An antibody Fv against a DUF1844 domain

The surface this antibody covers is mostly helical: a stretch of leucine and methionine side chains, bordered by charged residues, with a loop at one side. It belongs to a DUF1844 domain-containing protein from a Vulcanimicrobiota bacterium.

Here is the target: MPTVDRMLLEIITTLMLSAHAYLGESPERAADPPSAEIAIDVASVAFERVKERLSSDERLALVQMLTDIRLLYVRKRDA

And here is our starting Fv: VH: QVQLQESGPGLVKPSETLSLTCSISGVSINSQIWSWIRQSPGKGLEWIGYIYGPGVINYNPSLKSRLTISVDTSKNQFSLKITSVTAADTAVYYCASQPVVNFSGADYWGQGTPVTVSS VL: EIVLTQSPATLSVSPGGRASLSCRASQSVNSLFSWYQQKPGQAPRLVIYGASNLATDISPRFSGSRSGTDFNLTISRMQSGDFAVYFCQQNRNFRITFGQGTKLEIK

Co-folded model of the target and the binder:
Amino acid sequence: MPTVDRMLLEIITTLMLSAHAYLGESPERAADPPSAEIAIDVASVAFERVKERLSSDERLALVQMLTDIRLLYVRKRDA
Amino acid sequence: QVQLQESGPGLVKPSETLSLTCSISGVSINSQIWSWIRQSPGKGLEWIGYIYGPGVINYNPSLKSRLTISVDTSKNQFSLKITSVTAADTAVYYCASQPVVNFSGADYWGQGTPVTVSS
Amino acid sequence: EIVLTQSPATLSVSPGGRASLSCRASQSVNSLFSWYQQKPGQAPRLVIYGASNLATDISPRFSGSRSGTDFNLTISRMQSGDFAVYFCQQNRNFRITFGQGTKLEIK
Repeated sequence: MPTVDRMLLEIITTLMLSAHAYLGESPERAADPPSAEIAIDVASVAFERVKERLSSDERLALVQMLTDIRLLYVRKRDA
Repeated sequence: QVQLQESGPGLVKPSETLSLTCSISGVSINSQIWSWIRQSPGKGLEWIGYIYGPGVINYNPSLKSRLTISVDTSKNQFSLKITSVTAADTAVYYCASQPVVNFSGADYWGQGTPVTVSS
Repeated sequence: EIVLTQSPATLSVSPGGRASLSCRASQSVNSLFSWYQQKPGQAPRLVIYGASNLATDISPRFSGSRSGTDFNLTISRMQSGDFAVYFCQQNRNFRITFGQGTKLEIK
């Protein structure tokens, strides 16, 4: 049984991958910025709840992924 | 024990479609991120694309117009197609996997399958 | 595109010695960074993930570190199985790129 920390890390990463796809970056999925926003919002909340329990490297990796997806979202929403 | 095995034709004619399959055992295809990577003497290691089992696909932008990555969950396999191949597509092709929690690197690799594009 | 530049291209080390391999990213990737070992005729094998974490079944003689955009792989007490080509990799912005490799050979 994975710990809640490992489960949340998986959920956060999965939501960020899904958001990337909803922003028109996956050929299998039509662009849907509102769904991407939901995924990013939930991933952000989950990250805030778990970040102090993660290693420094894990936290920095997730910060970078969230930063990247948020910038992509703004670009796609405003285009 | 996670194991991956590439299969497909070793020789492909220019302008035709390269088609490869990766067979997976020891883990459900829906639980991991599955990548295609190729290696050539002139270009070194090049990431082609990945799929997360539920159908999230991400292609290398330089190749994406020619790529299809797909999954067959009933056979626990995922596949790669590259259309309109040229000599530049000659390489050893690898499939690889990583758990979603370890997004920074791929921890299981197939043995690789050489593909030559030649008349 | 984030370019990874490895140095040196070739490094000669005596068995039992210490090797230090360098990889520089053209922009910040934080800890979205890994090292791979590749022996002739084999697939790459993950050595370090998340900049500094040992991969499964990798000897603690291997160590990874990051200082800003500079990454190092250190191998202590070199054994015959450690002589290989080493690649760095980054995964920022949902796009994977690799360094060109460092060949680690017997002095």

All the structures we will discuss are computed, and every outcome is a prediction from the modelled interface, with nothing measured. Numbering runs sequentially along each chain. H: and L: mark the binder's heavy and light chains, and residues without a prefix are the target's. Each variant is compared with the reference, our best design so far.

We begin with H:p.Ile33Leu, H:p.Ile57Leu and L:p.Phe94Leu. Should the binder carry these, its predicted affinity will fall sharply. In the reference, H:Ile33 touches Leu17, H:Ile57 lies along the Ser26 to Glu28 loop, and L:Phe94 nestles among Met16, Leu17, His20, Met65 and Ile69. The variant has no reliable pose. All three sites stay hydrophobic, so shape may matter.

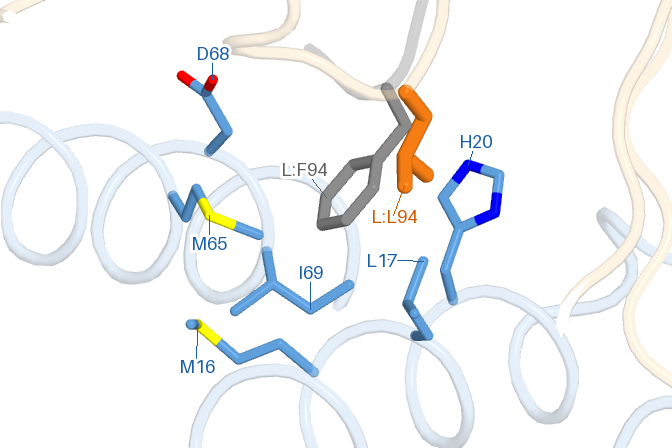
L:p.Phe94Leu overlaid on the reference pose near Leu17, His20 and Met65, with the old side chain gray, the new one orange and target residues blue. Throughout, dashed lines are the polar contacts of just the one model drawn; the text goes by what most predictions agree on, which may be fewer bonds.

Carrying H:p.Gly55Asp, L:p.Ser31Gly and L:p.Gly50Arg, the binder is predicted to interact far more strongly. In CDR-H2, glycine only grazed the loop; H:Asp55 makes a backbone hydrogen bond to Ser26, rests against Glu28 and forms a salt bridge with Arg29. L:Gly31 gives up serine's contact with Asp57, while L:Arg50 reaches Glu58. The new charge pair is a plausible contributor, and all three mutations enter the reference.

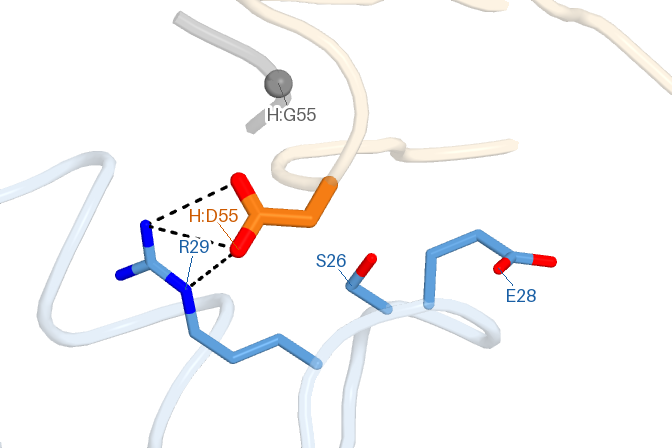
H:p.Gly55Asp beside Ser26, Glu28 and Arg29.

The pair H:p.Val101Thr and L:p.Phe94Met is strongly unfavorable for predicted binding. No dependable pose emerges. Threonine puts a hydroxyl where CDR-H3 meets Leu9 and Glu10, and methionine swaps a flat ring for a flexible chain. Either could loosen the fit.

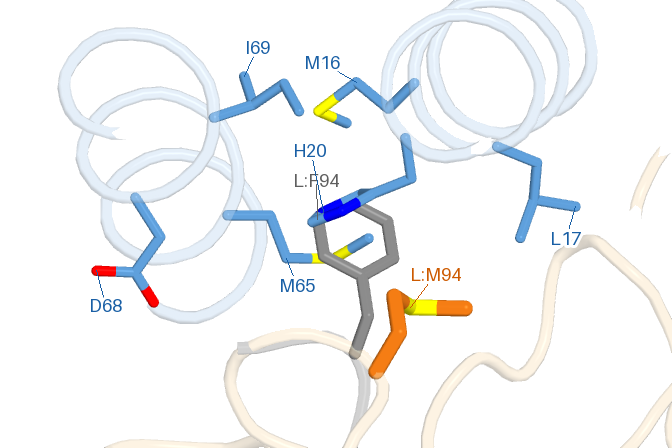
L:p.Phe94Met among Met16, Leu17, His20, Met65 and Ile69.

Should the binder carry H:p.Tyr52Phe and L:p.Arg50Gly, its computed affinity will rise. H:Phe52 keeps tyrosine's contacts with Thr14 and Leu17, so the hydroxyl seems dispensable. Restoring L:Gly50 removes the Glu58 contact, which suggests the earlier gain did not depend on that arginine. L:Phe94 also regains a contact with Met65. We keep both mutations.

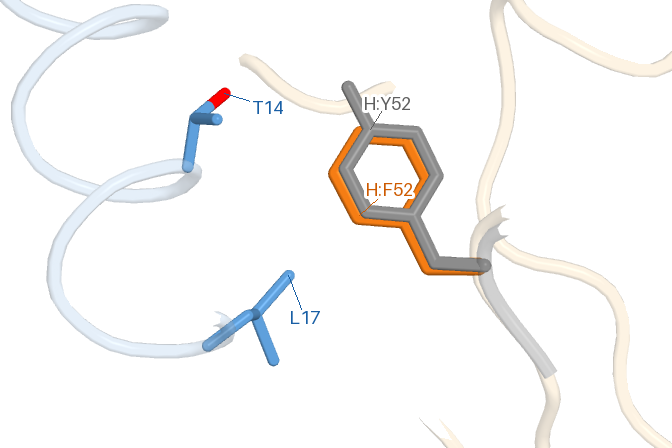
H:p.Tyr52Phe against Thr14 and Leu17.

With L:p.Ser28Leu, L:p.Ser52Arg and L:p.Arg92Tyr, the modelled interaction is much weaker than the reference's. L:Leu28 loses a glancing contact with Gln64, and L:Arg52 turns a hydrogen bond with Asp57 into a salt bridge. In CDR-L3, however, L:Tyr92 offers Asp68 a hydrogen bond where arginine offered a salt bridge. Perhaps one charge pair cannot stand in for the other.

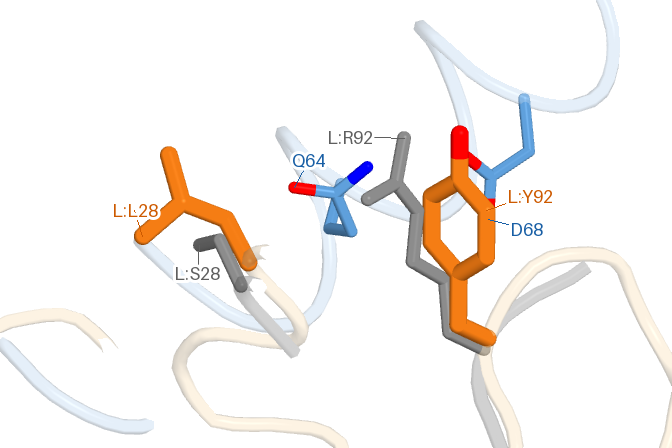
L:p.Arg92Tyr and L:p.Ser28Leu, with Gln64 and Asp68.

Together, H:p.Phe103Leu and L:p.Phe94Thr are highly unfavorable for predicted binding. Leucine shifts the CDR-H3 contact from Thr13 and Met65 to Glu58 and Leu62. L:Thr94 hydrogen-bonds to His20 but abandons the ring's hydrophobic neighbors, and L:Asn93 loses its backbone bond to Asp68. A small polar residue probably leaves this patch underfilled.

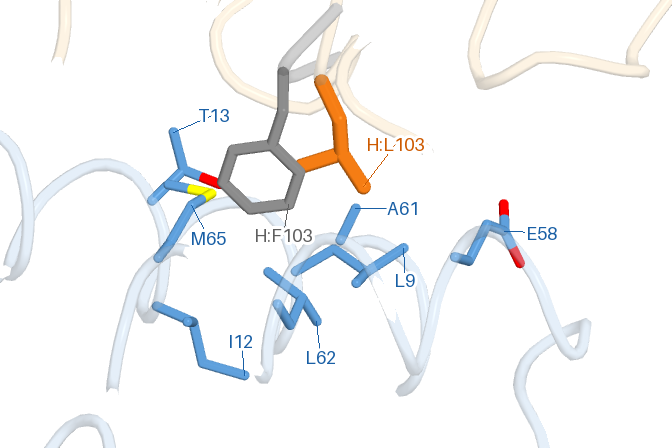
H:p.Phe103Leu with Thr13, Glu58, Leu62 and Met65.

Should the binder carry L:p.Ala51Val and L:p.Asn91Ser, its expected affinity will hold about steady. Valine touches Asp57 as alanine did, and neither residue at L:91 engages the target consistently. The framework residue L:Arg66 loses its salt bridge to Asp57 at little apparent cost. The reference stays.

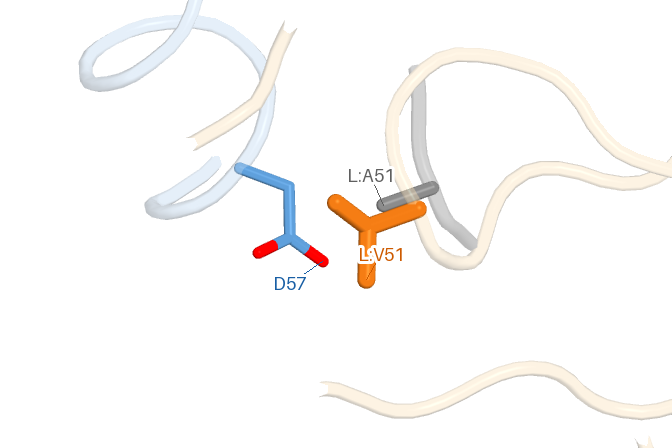
L:p.Ala51Val next to Asp57.

Carrying H:p.Phe103Leu and L:p.Asn93Ala, the binder roughly matches the reference in predicted strength, and we adopt neither. H:Leu103 only brushes Thr13 and Met65. L:Ala93 retains the hydrogen bond to Asp68, which comes from the backbone and needs no asparagine. Since H:Leu103 is tolerated here, suspicion for the earlier drop falls on L:Thr94.

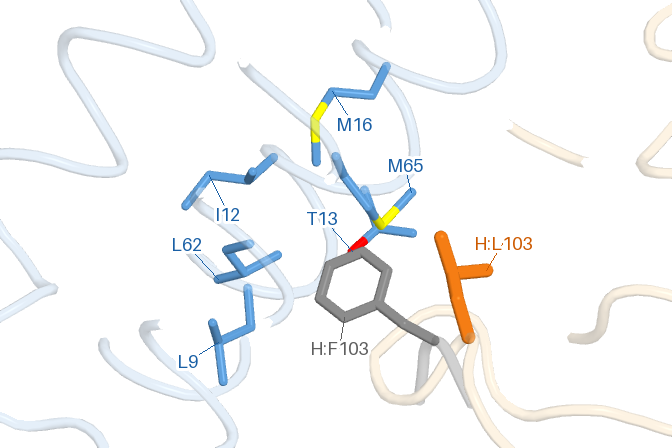
H:p.Phe103Leu near Thr13 and Met65.

The combination H:p.Tyr50Glu, H:p.Ile57Lys and L:p.Asn53Asp is very unfavorable for computed binding. It yields no trustworthy pose, so we reason from the old contacts. Charges replace the ring against Leu17 and the isoleucine against Pro27, while an acid arrives near Glu58. Each is a plausible mismatch.

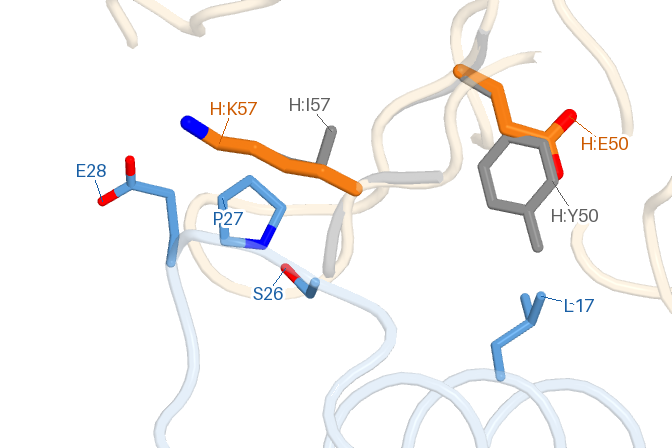
H:p.Ile57Lys and H:p.Tyr50Glu overlaid on the reference pose, with Leu17, Ser26, Pro27 and Glu28.

Should the binder carry H:p.Ile57Ser, H:p.Asn58Lys and H:p.Val101Arg, its predicted affinity will drop steeply. Serine adds a hydrogen bond to Ser26 but no longer covers Pro27 and Glu28. H:Lys58 trades contact with His20 for a salt bridge to Glu25. H:Arg101 leaves Leu9 and sits near Arg6, where like charges should repel. The new bonds apparently cannot compensate.

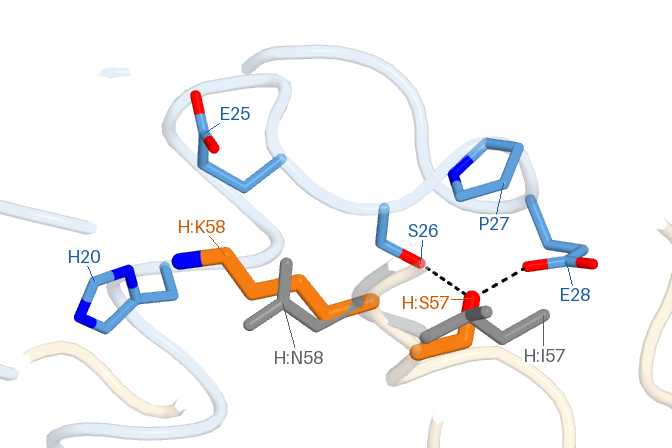
H:p.Ile57Ser and H:p.Asn58Lys, with His20 and the Glu25 to Glu28 loop.

With H:p.Ile57Ser and L:p.Arg92His, the modelled interaction is far weaker than the reference's. Serine now hydrogen-bonds to both Ser26 and Glu28, but isoleucine's packing is gone. Histidine, shorter than arginine and mostly uncharged, scarcely reaches Asp68. We cannot separate the two costs.

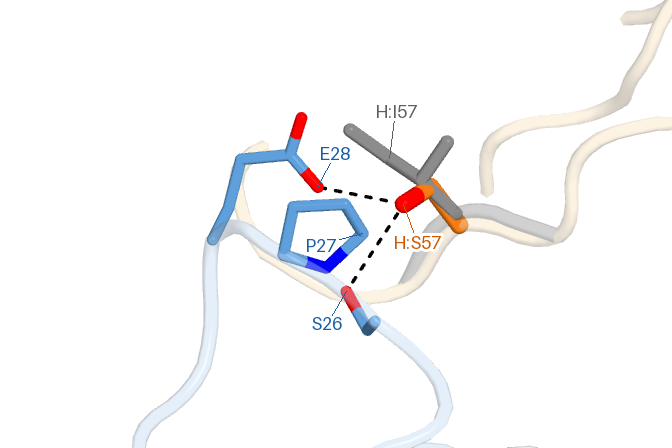
H:p.Ile57Ser beside Ser26, Pro27 and Glu28.

The set H:p.Asp55Gln, H:p.Ile57Ser and L:p.Arg92Thr is strongly unfavorable for predicted binding. Neutral H:Gln55 keeps the backbone bond to Ser26 but loses the Arg29 salt bridge, and L:Thr92 loses the one to Asp68. H:Ser57 again exchanges packing for hydrogen bonds. Both edges of the interface probably suffer.

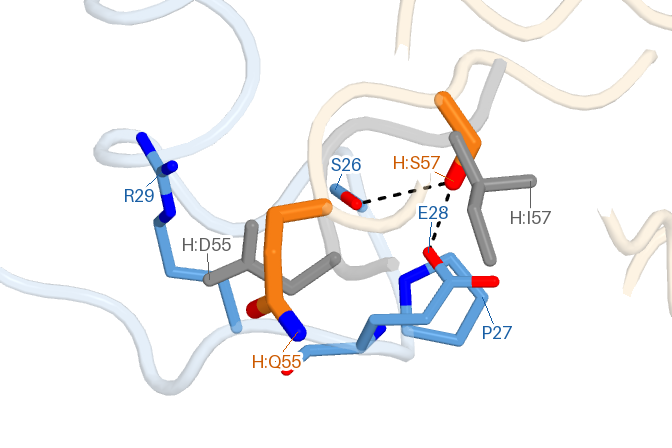
H:p.Ile57Ser and H:p.Asp55Gln along the Ser26 to Arg29 loop.

Should the binder carry H:p.Tyr50Leu, H:p.Phe103His and L:p.Asn93Tyr, its computed affinity will fall. H:Leu50 still touches Leu17, although H:Phe52 no longer does. H:His103 leaves Met65 and hydrogen-bonds to Thr13 and the Leu9 backbone. L:Tyr93 stays against Asp68 without the backbone bond. Thinner hydrophobic cover and that missing bond may explain the decline.

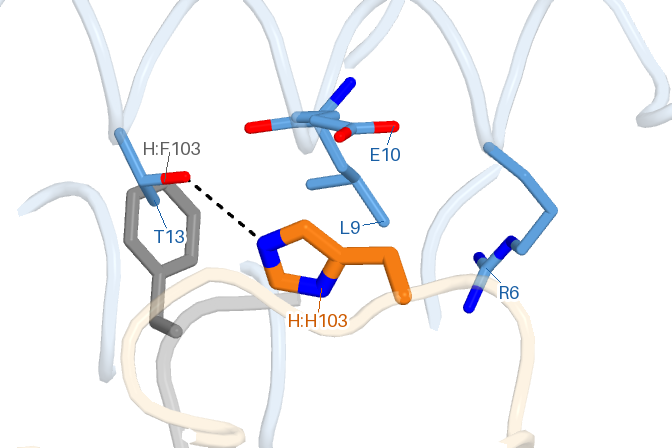
H:p.Phe103His with Leu9, Glu10 and Thr13, the old binder overlaid on the new pose.

Carrying H:p.Tyr50Glu, L:p.Leu32Asp and L:p.Gly50Ile, the binder is expected to interact much more weakly. The pose is unresolved. One carboxylate replaces a contact with Leu17, and another replaces the leucine against Ala61, Gln64 and Met65. Burying acids there is likely costly, and isoleucine adds bulk near Asp57.

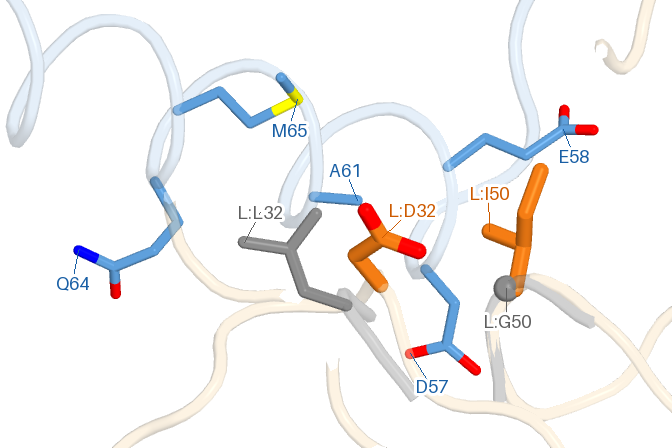
L:p.Leu32Asp and L:p.Gly50Ile overlaid on the reference pose, with Asp57, Ala61, Gln64 and Met65.

The trio L:p.Asn30Arg, L:p.Gly50Asn and L:p.Phe94Ser is unfavorable for predicted binding. L:Arg30 still hydrogen-bonds to Gln64 but leaves Leu60, and L:Asn50 only skims Asp57 and Glu58. L:Ser94 makes no lasting contact, and the neighboring backbone bond to Asp68 disappears. The contacts do not explain why this decline is milder than with threonine at L:94.

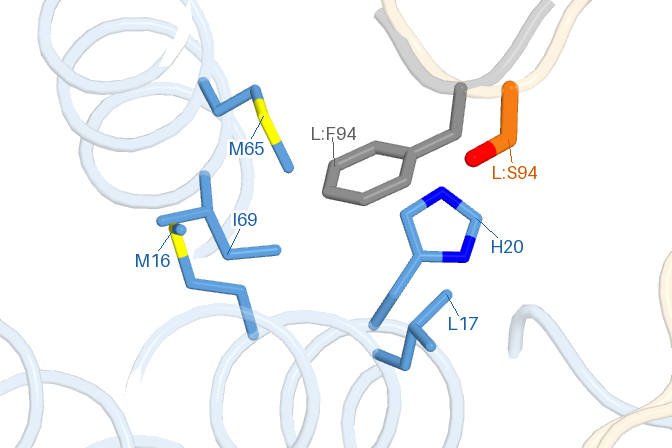
L:p.Phe94Ser with Met16, Leu17, His20, Met65 and Ile69.

Should the binder carry H:p.Phe103Leu, L:p.Ser28Lys and L:p.Phe94Leu, its modelled affinity will fall a long way. H:Leu103 disengages, and L:Lys28 grazes Gln64 just as serine did. L:Leu94 holds Leu17 and His20 but misses Met16, Met65 and Ile69, and the Asp68 backbone bond goes again. Hydrophobicity without the ring's reach seems insufficient.

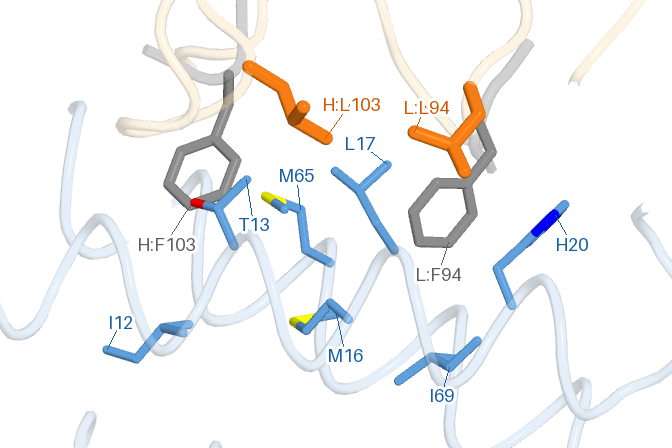
L:p.Phe94Leu and H:p.Phe103Leu, with Thr13, Leu17, His20 and Met65.

With H:p.Gln32Ala, H:p.Ala106Leu and L:p.Asn30Gly, the predicted interaction is stronger than the reference's. Neither heavy-chain site contacts the target steadily, before or after. L:Gly30 leaves Leu60 and bonds to Gln64 through its backbone. Meanwhile CDR-H3 resettles: H:Val100 and H:Val101 leave Glu10, and H:Asn102 takes over the backbone bond to Thr13 and also bonds to the Ala61 backbone. The benefit may be indirect, through loop shape. All three mutations are kept.

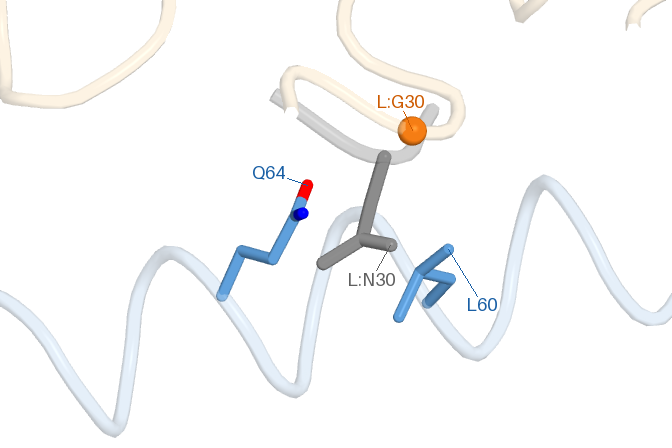
L:p.Asn30Gly beside Leu60 and Gln64.

That variant is our best overall, with a confidently modelled interface and much stronger predicted binding than the start. It carries H:p.Gln32Ala, H:p.Tyr52Phe, H:p.Gly55Asp, H:p.Ala106Leu, L:p.Asn30Gly and L:p.Ser31Gly.

Here is its sequence: VH: QVQLQESGPGLVKPSETLSLTCSISGVSINSAIWSWIRQSPGKGLEWIGYIFGPDVINYNPSLKSRLTISVDTSKNQFSLKITSVTAADTAVYYCASQPVVNFSGLDYWGQGTPVTVSS VL: EIVLTQSPATLSVSPGGRASLSCRASQSVGGLFSWYQQKPGQAPRLVIYGASNLATDISPRFSGSRSGTDFNLTISRMQSGDFAVYFCQQNRNFRITFGQGTKLEIK

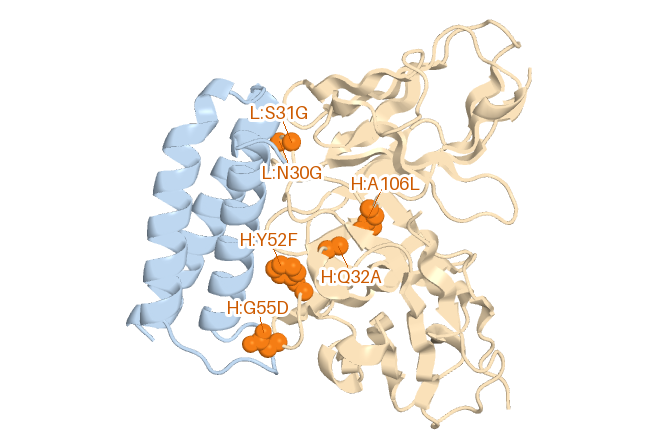
The final complex, with the target pale blue, the binder pale orange and side chains that differ from the start as orange spheres.

So what does this target want? Because mutations came in groups, our lessons are inferences. The predictions favor a hydrophobic center: phenylalanine at L:94 against Leu17, His20, Met65 and Ile69, with H:Ile33, H:Tyr50 and H:Phe52 around Leu17, and L:Leu32 on Ala61. They favor isoleucine at H:57 over Pro27 and valine at H:101 against Leu9.

At the edges, they favor an acid at H:55 for Arg29 and arginine at L:92 for Asp68. Glycine serves at L:30, L:31 and L:50. There is some latitude at H:103, and at L:93 provided its backbone still reaches Asp68.

The predictions argue against shrinking L:94, putting charges on the hydrophobic center, placing a positive side chain beside Arg6, and trading close packing or those two salt bridges for extra hydrogen bonds.